Client: A phenylalanine sits among the loops at this site on a Cyanobacteriota alpha-mannosidase. What suits the surface around it?

The target is: MIRYRQPLTIWGIGLSMAISLPAIAQSSNFKTLTLDNQTTAGMMMGSTGGTTSLPAIVGNSDRQKQKCLGFGDPSPDHTLVLKRPFSSLSIRVDSGGADTTLLISGPGGVRCADAGDAGGDVRLQQDTWEPGTYQIWVGTVSPNTNRDYRLVVRGN

The starting 89-residue minibinder is: ESEEERDYRESMEELKELVESLDEEKIEKLYRKEGKKLVEETLAIIKKGLEIFEAFLKGEISLDEALEKNRKVKYNPDNYKYFLERALK

The two are predicted to dock like this:
Amino acid sequence: MIRYRQPLTIWGIGLSMAISLPAIAQSSNFKTLTLDNQTTAGMMMGSTGGTTSLPAIVGNSDRQKQKCLGFGDPSPDHTLVLKRPFSSLSIRVDSGGADTTLLISGPGGVRCADAGDAGGDVRLQQDTWEPGTYQIWVGTVSPNTNRDYRLVVRGN
Amino acid sequence: ESEEERDYRESMEELKELVESLDEEKIEKLYRKEGKKLVEETLAIIKKGLEIFEAFLKGEISLDEALEKNRKVKYNPDNYKYFLERALK
Repeated sequence: MIRYRQPLTIWGIGLSMAISLPAIAQSSNFKTLTLDNQTTAGMMMGSTGGTTSLPAIVGNSDRQKQKCLGFGDPSPDHTLVLKRPFSSLSIRVDSGGADTTLLISGPGGVRCADAGDAGGDVRLQQDTWEPGTYQIWVGTVSPNTNRDYRLVVRGN
Repeated sequence: ESEEERDYRESMEELKELVESLDEEKIEKLYRKEGKKLVEETLAIIKKGLEIFEAFLKGEISLDEALEKNRKVKYNPDNYKYFLERALK
């Protein structure tokens, strides 16, 4: 990070271990959302599409043994950074009723959701989120389904 | 048989049964709803997944080899079963 103006003259300053991990997250297709003590909710824009079977990337089942579903882009759509633990997060996709899915990889393992037999906009609400970086894929039940959406995240 | 092996076998058998149930009327419905190109590409990928499953059943490859081959062809049986079921409703 050349911009930080860290002069070469300061040896042994590796003591600044609390300084910014650059979020060495994988590139995502869309914006990153960071939550902390001050910011406990946010929203990101995105779009679905693609023919990649997302369970082939993220895993066939999540940490609760739920089957993971969806087609999309092999790259993660969003990055979510949690600066502190959250006792719960609610994550939903507002796409106007497209049959969407969520796949999330990060600390604590994989978390997956879909809209069930009713279909439509997916929602995930789960407890116990460790600090760290999460990658999010927004998929669809049918391949090649292109829909704009808002991803809405709220935490405690 | 491990739980992972049972899950693979059950998922593949369910998909195989669904595909074997596709008569001309159901295939035509899929064409109308999803388009001929996508349906044919889907069925071709499923055929590859079922060939991998047959090799596993014959003992020619291990479970880990079968799952790795599925990833290389971007195949997941539950994903395709769910897609076809929704398209047929």

Consultant: We can compare mutations in the binder, each against the current lead. All structures and outcomes here are computed, with no measurements behind them.

Client: R71 grazes target A56, and F83 rests against target S142 and P143. How does R71V with F83S alter the interaction?

Consultant: The predicted interaction is greatly diminished, with no reliable pose. Losing the ring may be responsible, but the pair hides each mutation's share.

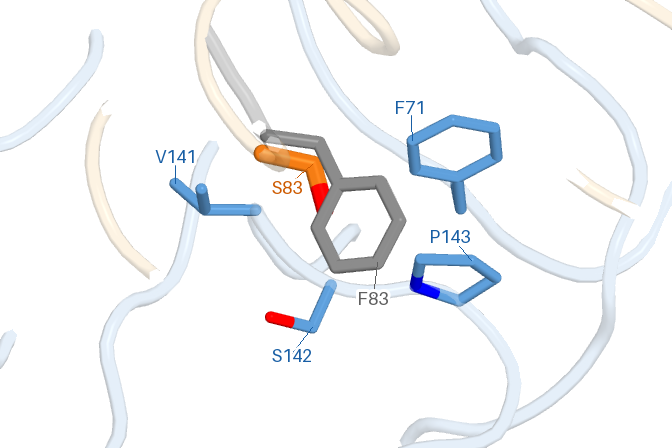
F83S overlaid on the earlier pose near target F71, S142 and P143, with the old side chain gray, the new orange and the target blue. Only one of the repeated predictions is pictured each time, with dashes for its possible hydrogen bonds; the text goes by what most predictions agree on, which may be fewer bonds.

Client: E34 brushes target S142; Y82 contacts target L69 and V141 and hydrogen-bonds to the G116 backbone. Does E34N with Y82I weaken or strengthen association?

Consultant: It sharply weakens predicted association, leaving no convincing placement. Y82 has more contacts to lose, making it the likelier cause.

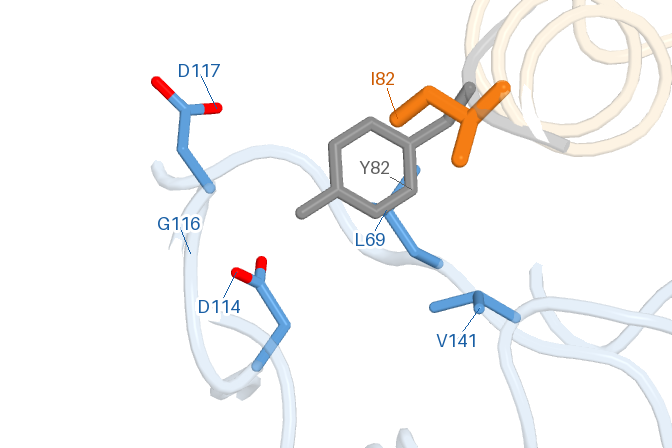
Y82I near target L69, G116 and V141.

Client: R86 forms a salt bridge with target D99, bonds to the G116 backbone and touches D117 and V141. Does R86K make a better or worse binder?

Consultant: A worse one, as modelled. Lysine retains the bridge and V141 contact and bonds to the G116 and D117 backbones, so the contacts don't explain the decline.

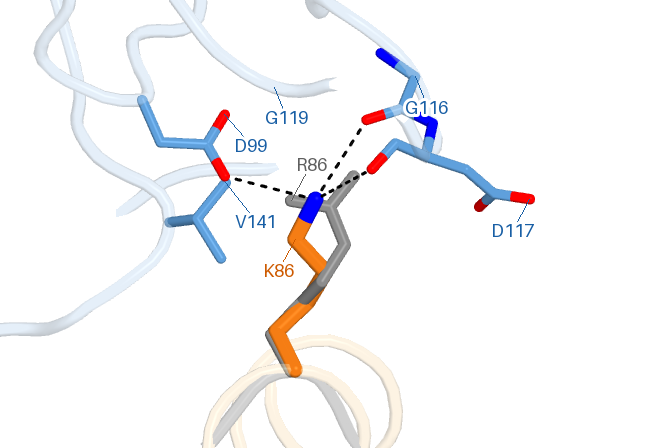
R86K near target D99, G116 and D117, with the old binder overlaid on the new pose.

Client: D78 pairs with target K67's charge, while F83 meets target S142 and P143. With D78E and F83M, is the binder less sticky?

Consultant: Yes, it is predicted to be. Glutamate keeps the salt bridge, and methionine touches target F71 and P143. Either more flexible side chain might fit less snugly.

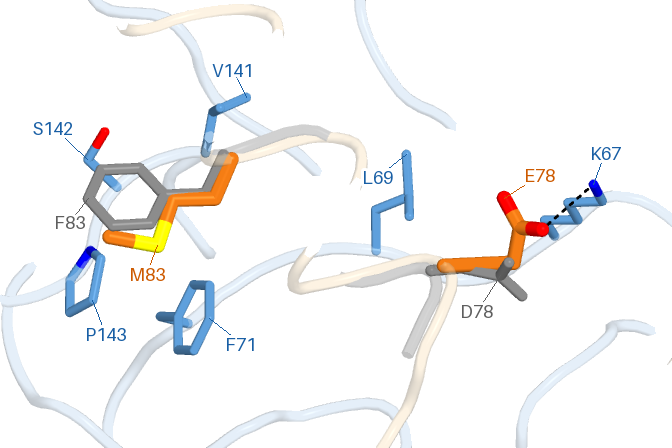
D78E and F83M near target K67, F71 and P143.

Client: Does Y82I alone, replacing the ring against target L69 and V141, help or harm?

Consultant: It badly harms predicted binding, and no dependable pose emerges even with E34 intact. Isoleucine probably lacks the reach, and has no hydroxyl for target G116.

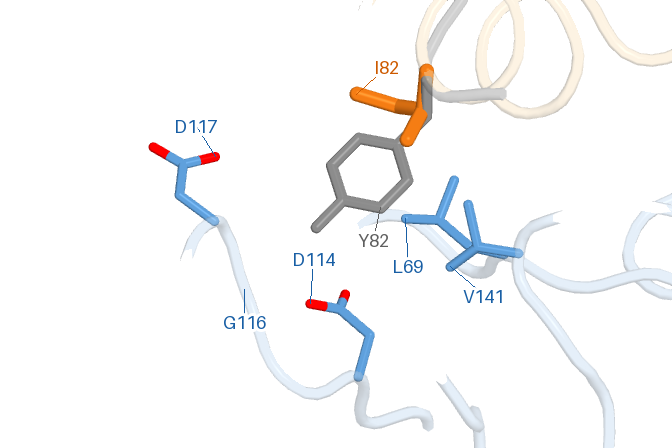
Y82I beside target L69, G116 and V141.

Client: L38 touches target P143, and Y80 touches target F71. What does L38F with Y80V do to the interaction?

Consultant: It is greatly diminished in the prediction, with no trustworthy pose. Crowding at 38 or losing the ring at 80 could each contribute.

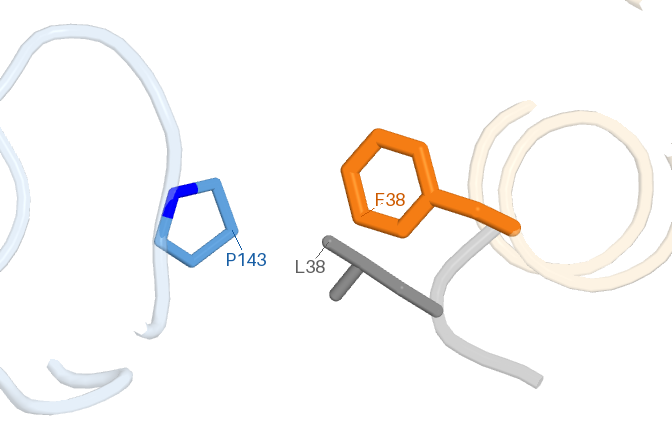
L38F beside target P143.

Client: Does F83I, at the contact with target S142 and P143, weaken or strengthen association?

Consultant: It severely weakens computed association, and this candidate cannot be placed confidently. A side chain branching near the backbone seems a poor substitute for the flat ring.

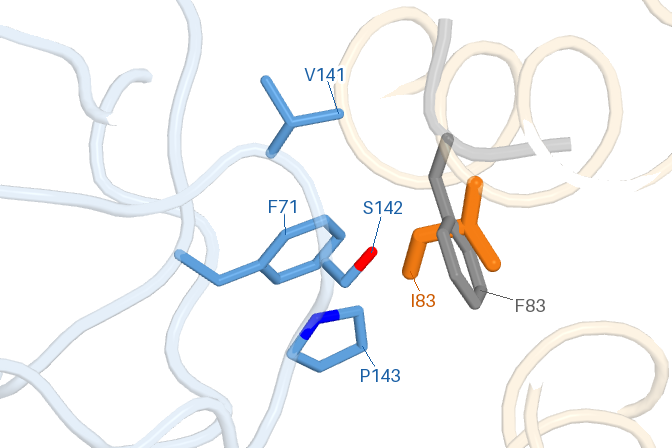
F83I overlaid on the earlier pose near target F71, S142 and P143.

Client: N76, in a loop, touches target P55 and bonds to N60; R86 bridges to target D99. Is the binder better or worse with N76S and R86K?

Consultant: Better, by prediction, and this becomes the current lead. Serine keeps P55 and hydrogen-bonds to target S53, which binder Y80 now touches too. Lysine keeps only the D99 bridge. Since R86K alone is unfavorable, N76S probably supplies the gain.

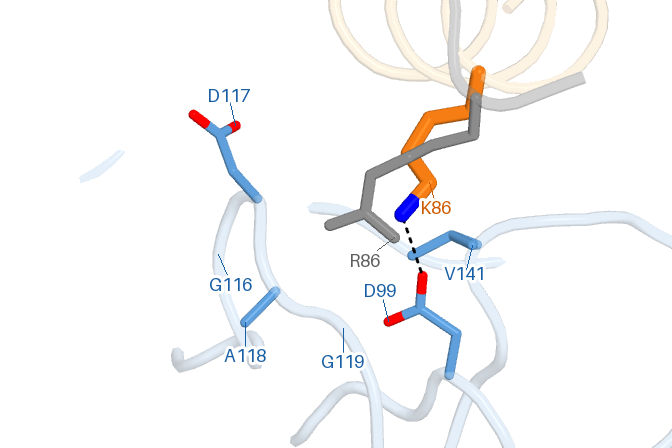
R86K near target D99, G116 and D117.

Client: R71 skims target A56. N79 nestles among target P55, L69, G70 and F71, bonding to S53 and the G70 backbone. Do R71K and N79E make the binder less sticky?

Consultant: Yes, far less sticky in the model. K71 still skims A56, but E79 loses the G70 bond, and binder S76 switches from target S53 to N60. Glutamate lacks asparagine's hydrogen-bond donor, a plausible cause, though neither mutation is isolated.

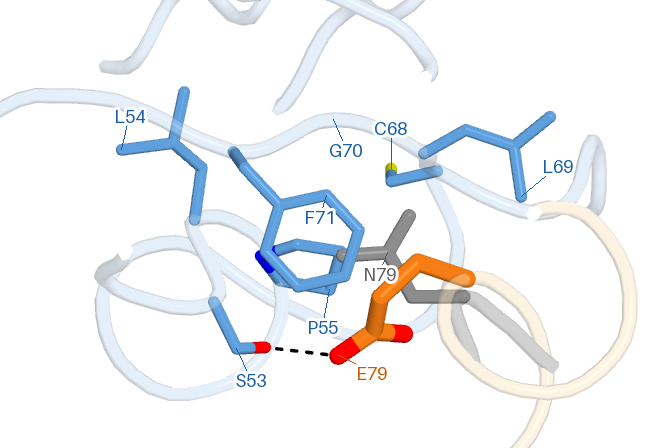
N79E among target S53, P55, G70 and F71.

Client: K86 has that salt bridge to target D99. Does K86E help or harm?

Consultant: It harms predicted binding. Glutamate finds no lasting contact, probably because the target's acidic D99 and D117 repel it.

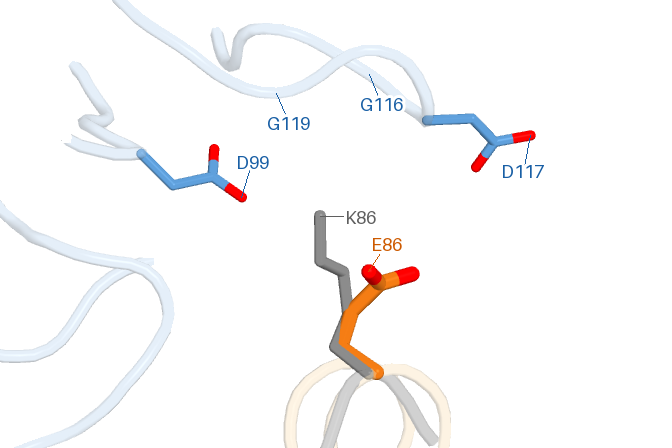
K86E near target D99 and D117.

Client: How does N79W, replacing the amide bonded to target S53 and G70, alter the interaction?

Consultant: The modelled interaction is greatly diminished, with no credible pose. Tryptophan is probably too bulky to fit there and reproduce those bonds.

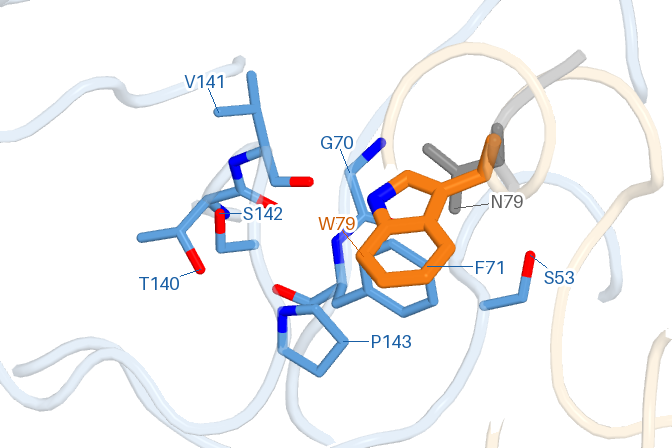
N79W overlaid on the earlier pose near target S53, G70 and F71.

Client: T42, in helix 3, has no consistent target contact. Does T42Q weaken or strengthen association?

Consultant: It strengthens predicted association and joins the current lead. Glutamine reaches target P143, likely thanks to its length. Binder K86 gains a bond to the target's D117 backbone, while Y80 leaves target S53.

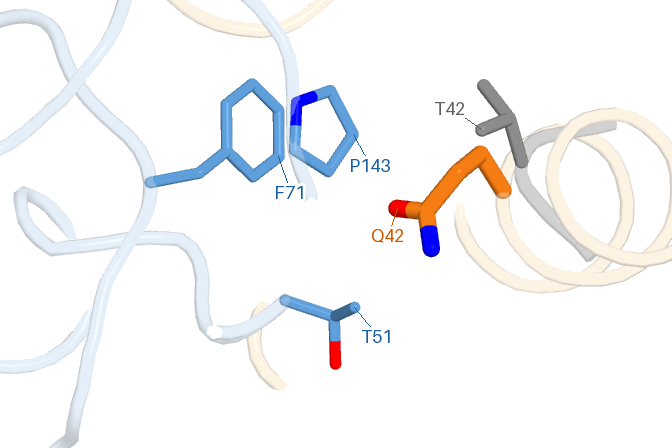
T42Q near target T51, F71 and P143.

Client: F83 now lies against target F71, S142 and P143. Does F83D give a better or worse binder?

Consultant: A far worse one is predicted. Aspartate touches F71 and bonds to S142, but loses P143, and binder K86 loses its D117 bond. With serine, methionine and isoleucine also appearing in poorer candidates, this patch seems to prefer an aromatic ring.

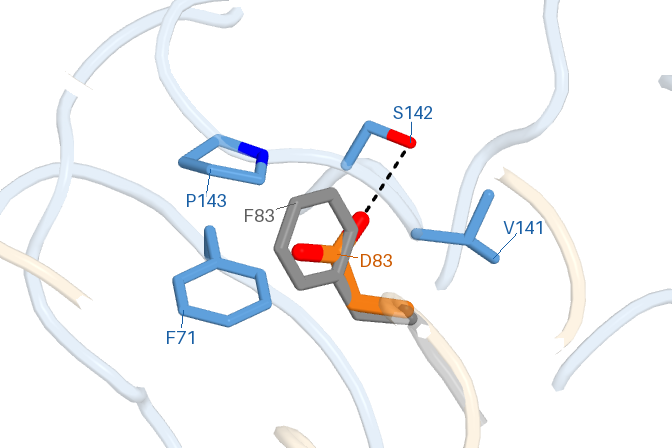
F83D beside target F71, S142 and P143.

Client: D78 forms the salt bridge to target K67. Does D78N make the binder less sticky?

Consultant: Yes, much less, as computed. Asparagine still touches K67, but the bridge goes, as does binder K86's bond to target D117. The shapes are similar, so charge is the likely difference.

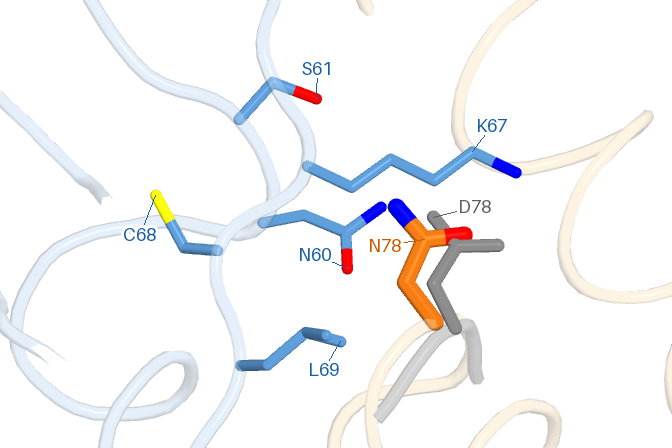
D78N near target N60 and K67.

Client: Loop residue K74 only grazes target T52, S53 and A56. Does K74F help or harm?

Consultant: It harms modelled binding. The ring merely brushes S53, and binder S76 loses its bond there, although K86 gains one to the target's G116 backbone. The hydrophobic ring probably finds little to cover.

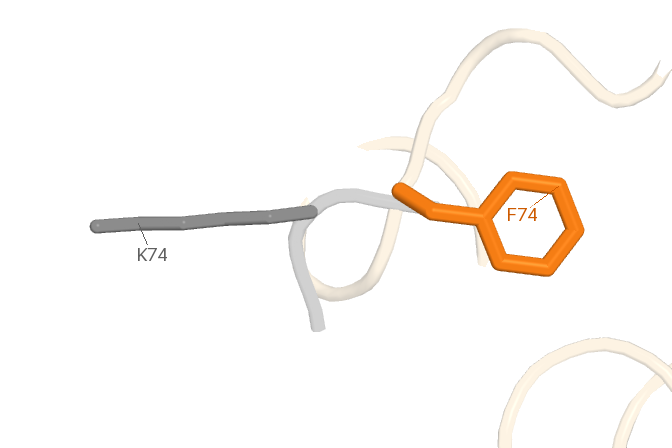
K74F with the old binder overlaid on the new pose and no target residue close enough to draw.

Client: In the current lead, E3 of helix 1 forms a salt bridge with target K65. How does E3D change the interaction?

Consultant: The predicted interaction is diminished. Aspartate keeps the charge but holds no steady contact, presumably falling one carbon short.

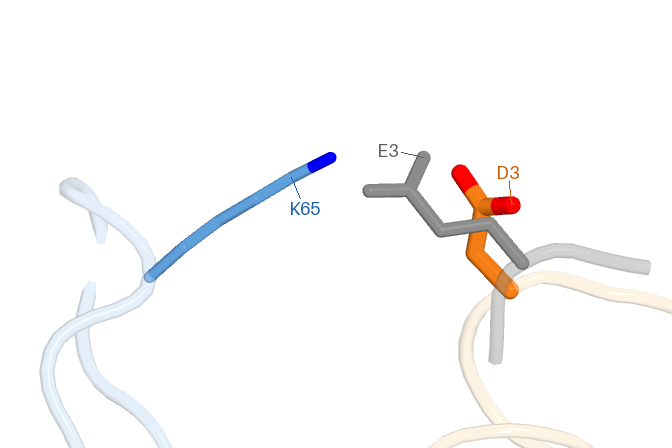
E3D near target K65.

Client: E34 now hydrogen-bonds to target S142, and Q42 touches target P143. Does E34S with Q42E weaken or strengthen association?

Consultant: It greatly weakens expected association. Serine loses the contact, E42 stays against P143, and binder S76 trades target S53 for N60. The lost S142 bond or the new charge beside proline could be responsible.

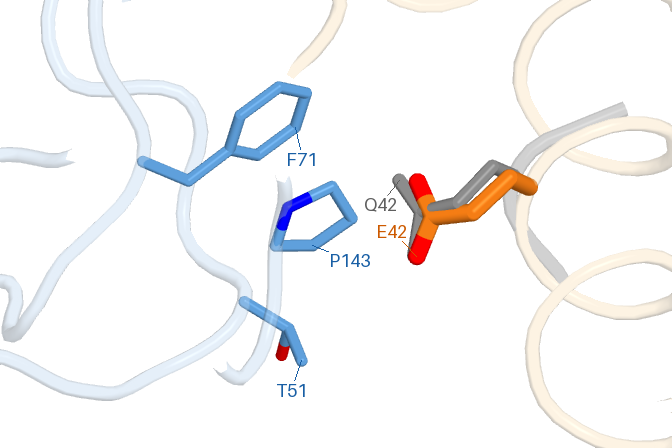
Q42E near target T51, F71 and P143.

Client: Y80 leans on target F71. Does Y80H make a better or worse binder?

Consultant: A far better one in the prediction, and it becomes the current lead. Histidine keeps the F71 contact, while binder Q42 and S76 gain bonds to the target backbone at T51 and A56, respectively. The smaller ring may let its neighbors settle closer.

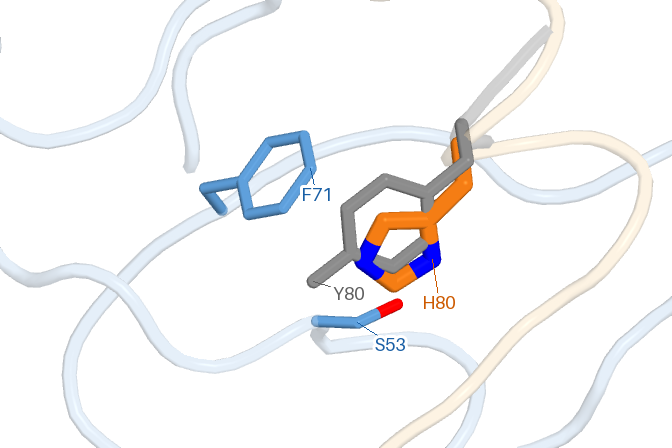
Y80H beside target S53 and F71.

Client: Which candidate is best overall?

Consultant: The one carrying T42Q, N76S, Y80H and R86K. Its interface is confidently modelled, and it is predicted to bind far better than the start.

Its sequence is: ESEEERDYRESMEELKELVESLDEEKIEKLYRKEGKKLVEEQLAIIKKGLEIFEAFLKGEISLDEALEKNRKVKYSPDNHKYFLEKALK

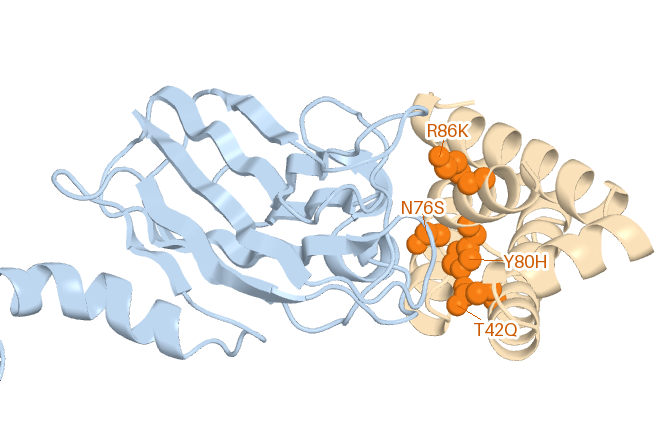
The final complex, with the target pale blue, the binder pale orange and the side chains that differ from the start as orange spheres.

Client: What does this target want from a binder?

Consultant: The predictions favor an interface carried by the binder's helix 5. That means asparagine at 79 for target S53 and G70, a compact histidine at 80 against F71, tyrosine at 82 over L69 and V141, and phenylalanine at 83 across F71, S142 and P143. Charges flank these: aspartate at 78 for target K67, and a positive residue at 86 for target D99, where arginine outranks lysine in the direct comparison.

Around that helix, they favor a small serine at 76 and a glutamine at 42 long enough to reach the target, with binder E34 and L38 retained beside target S142 and P143. They disfavor replacing the rings at 82 or 83 with isoleucine, adding bulk at 79, neutralizing 78, placing an acid at 83 or 86, shortening E3, or putting phenylalanine at 74.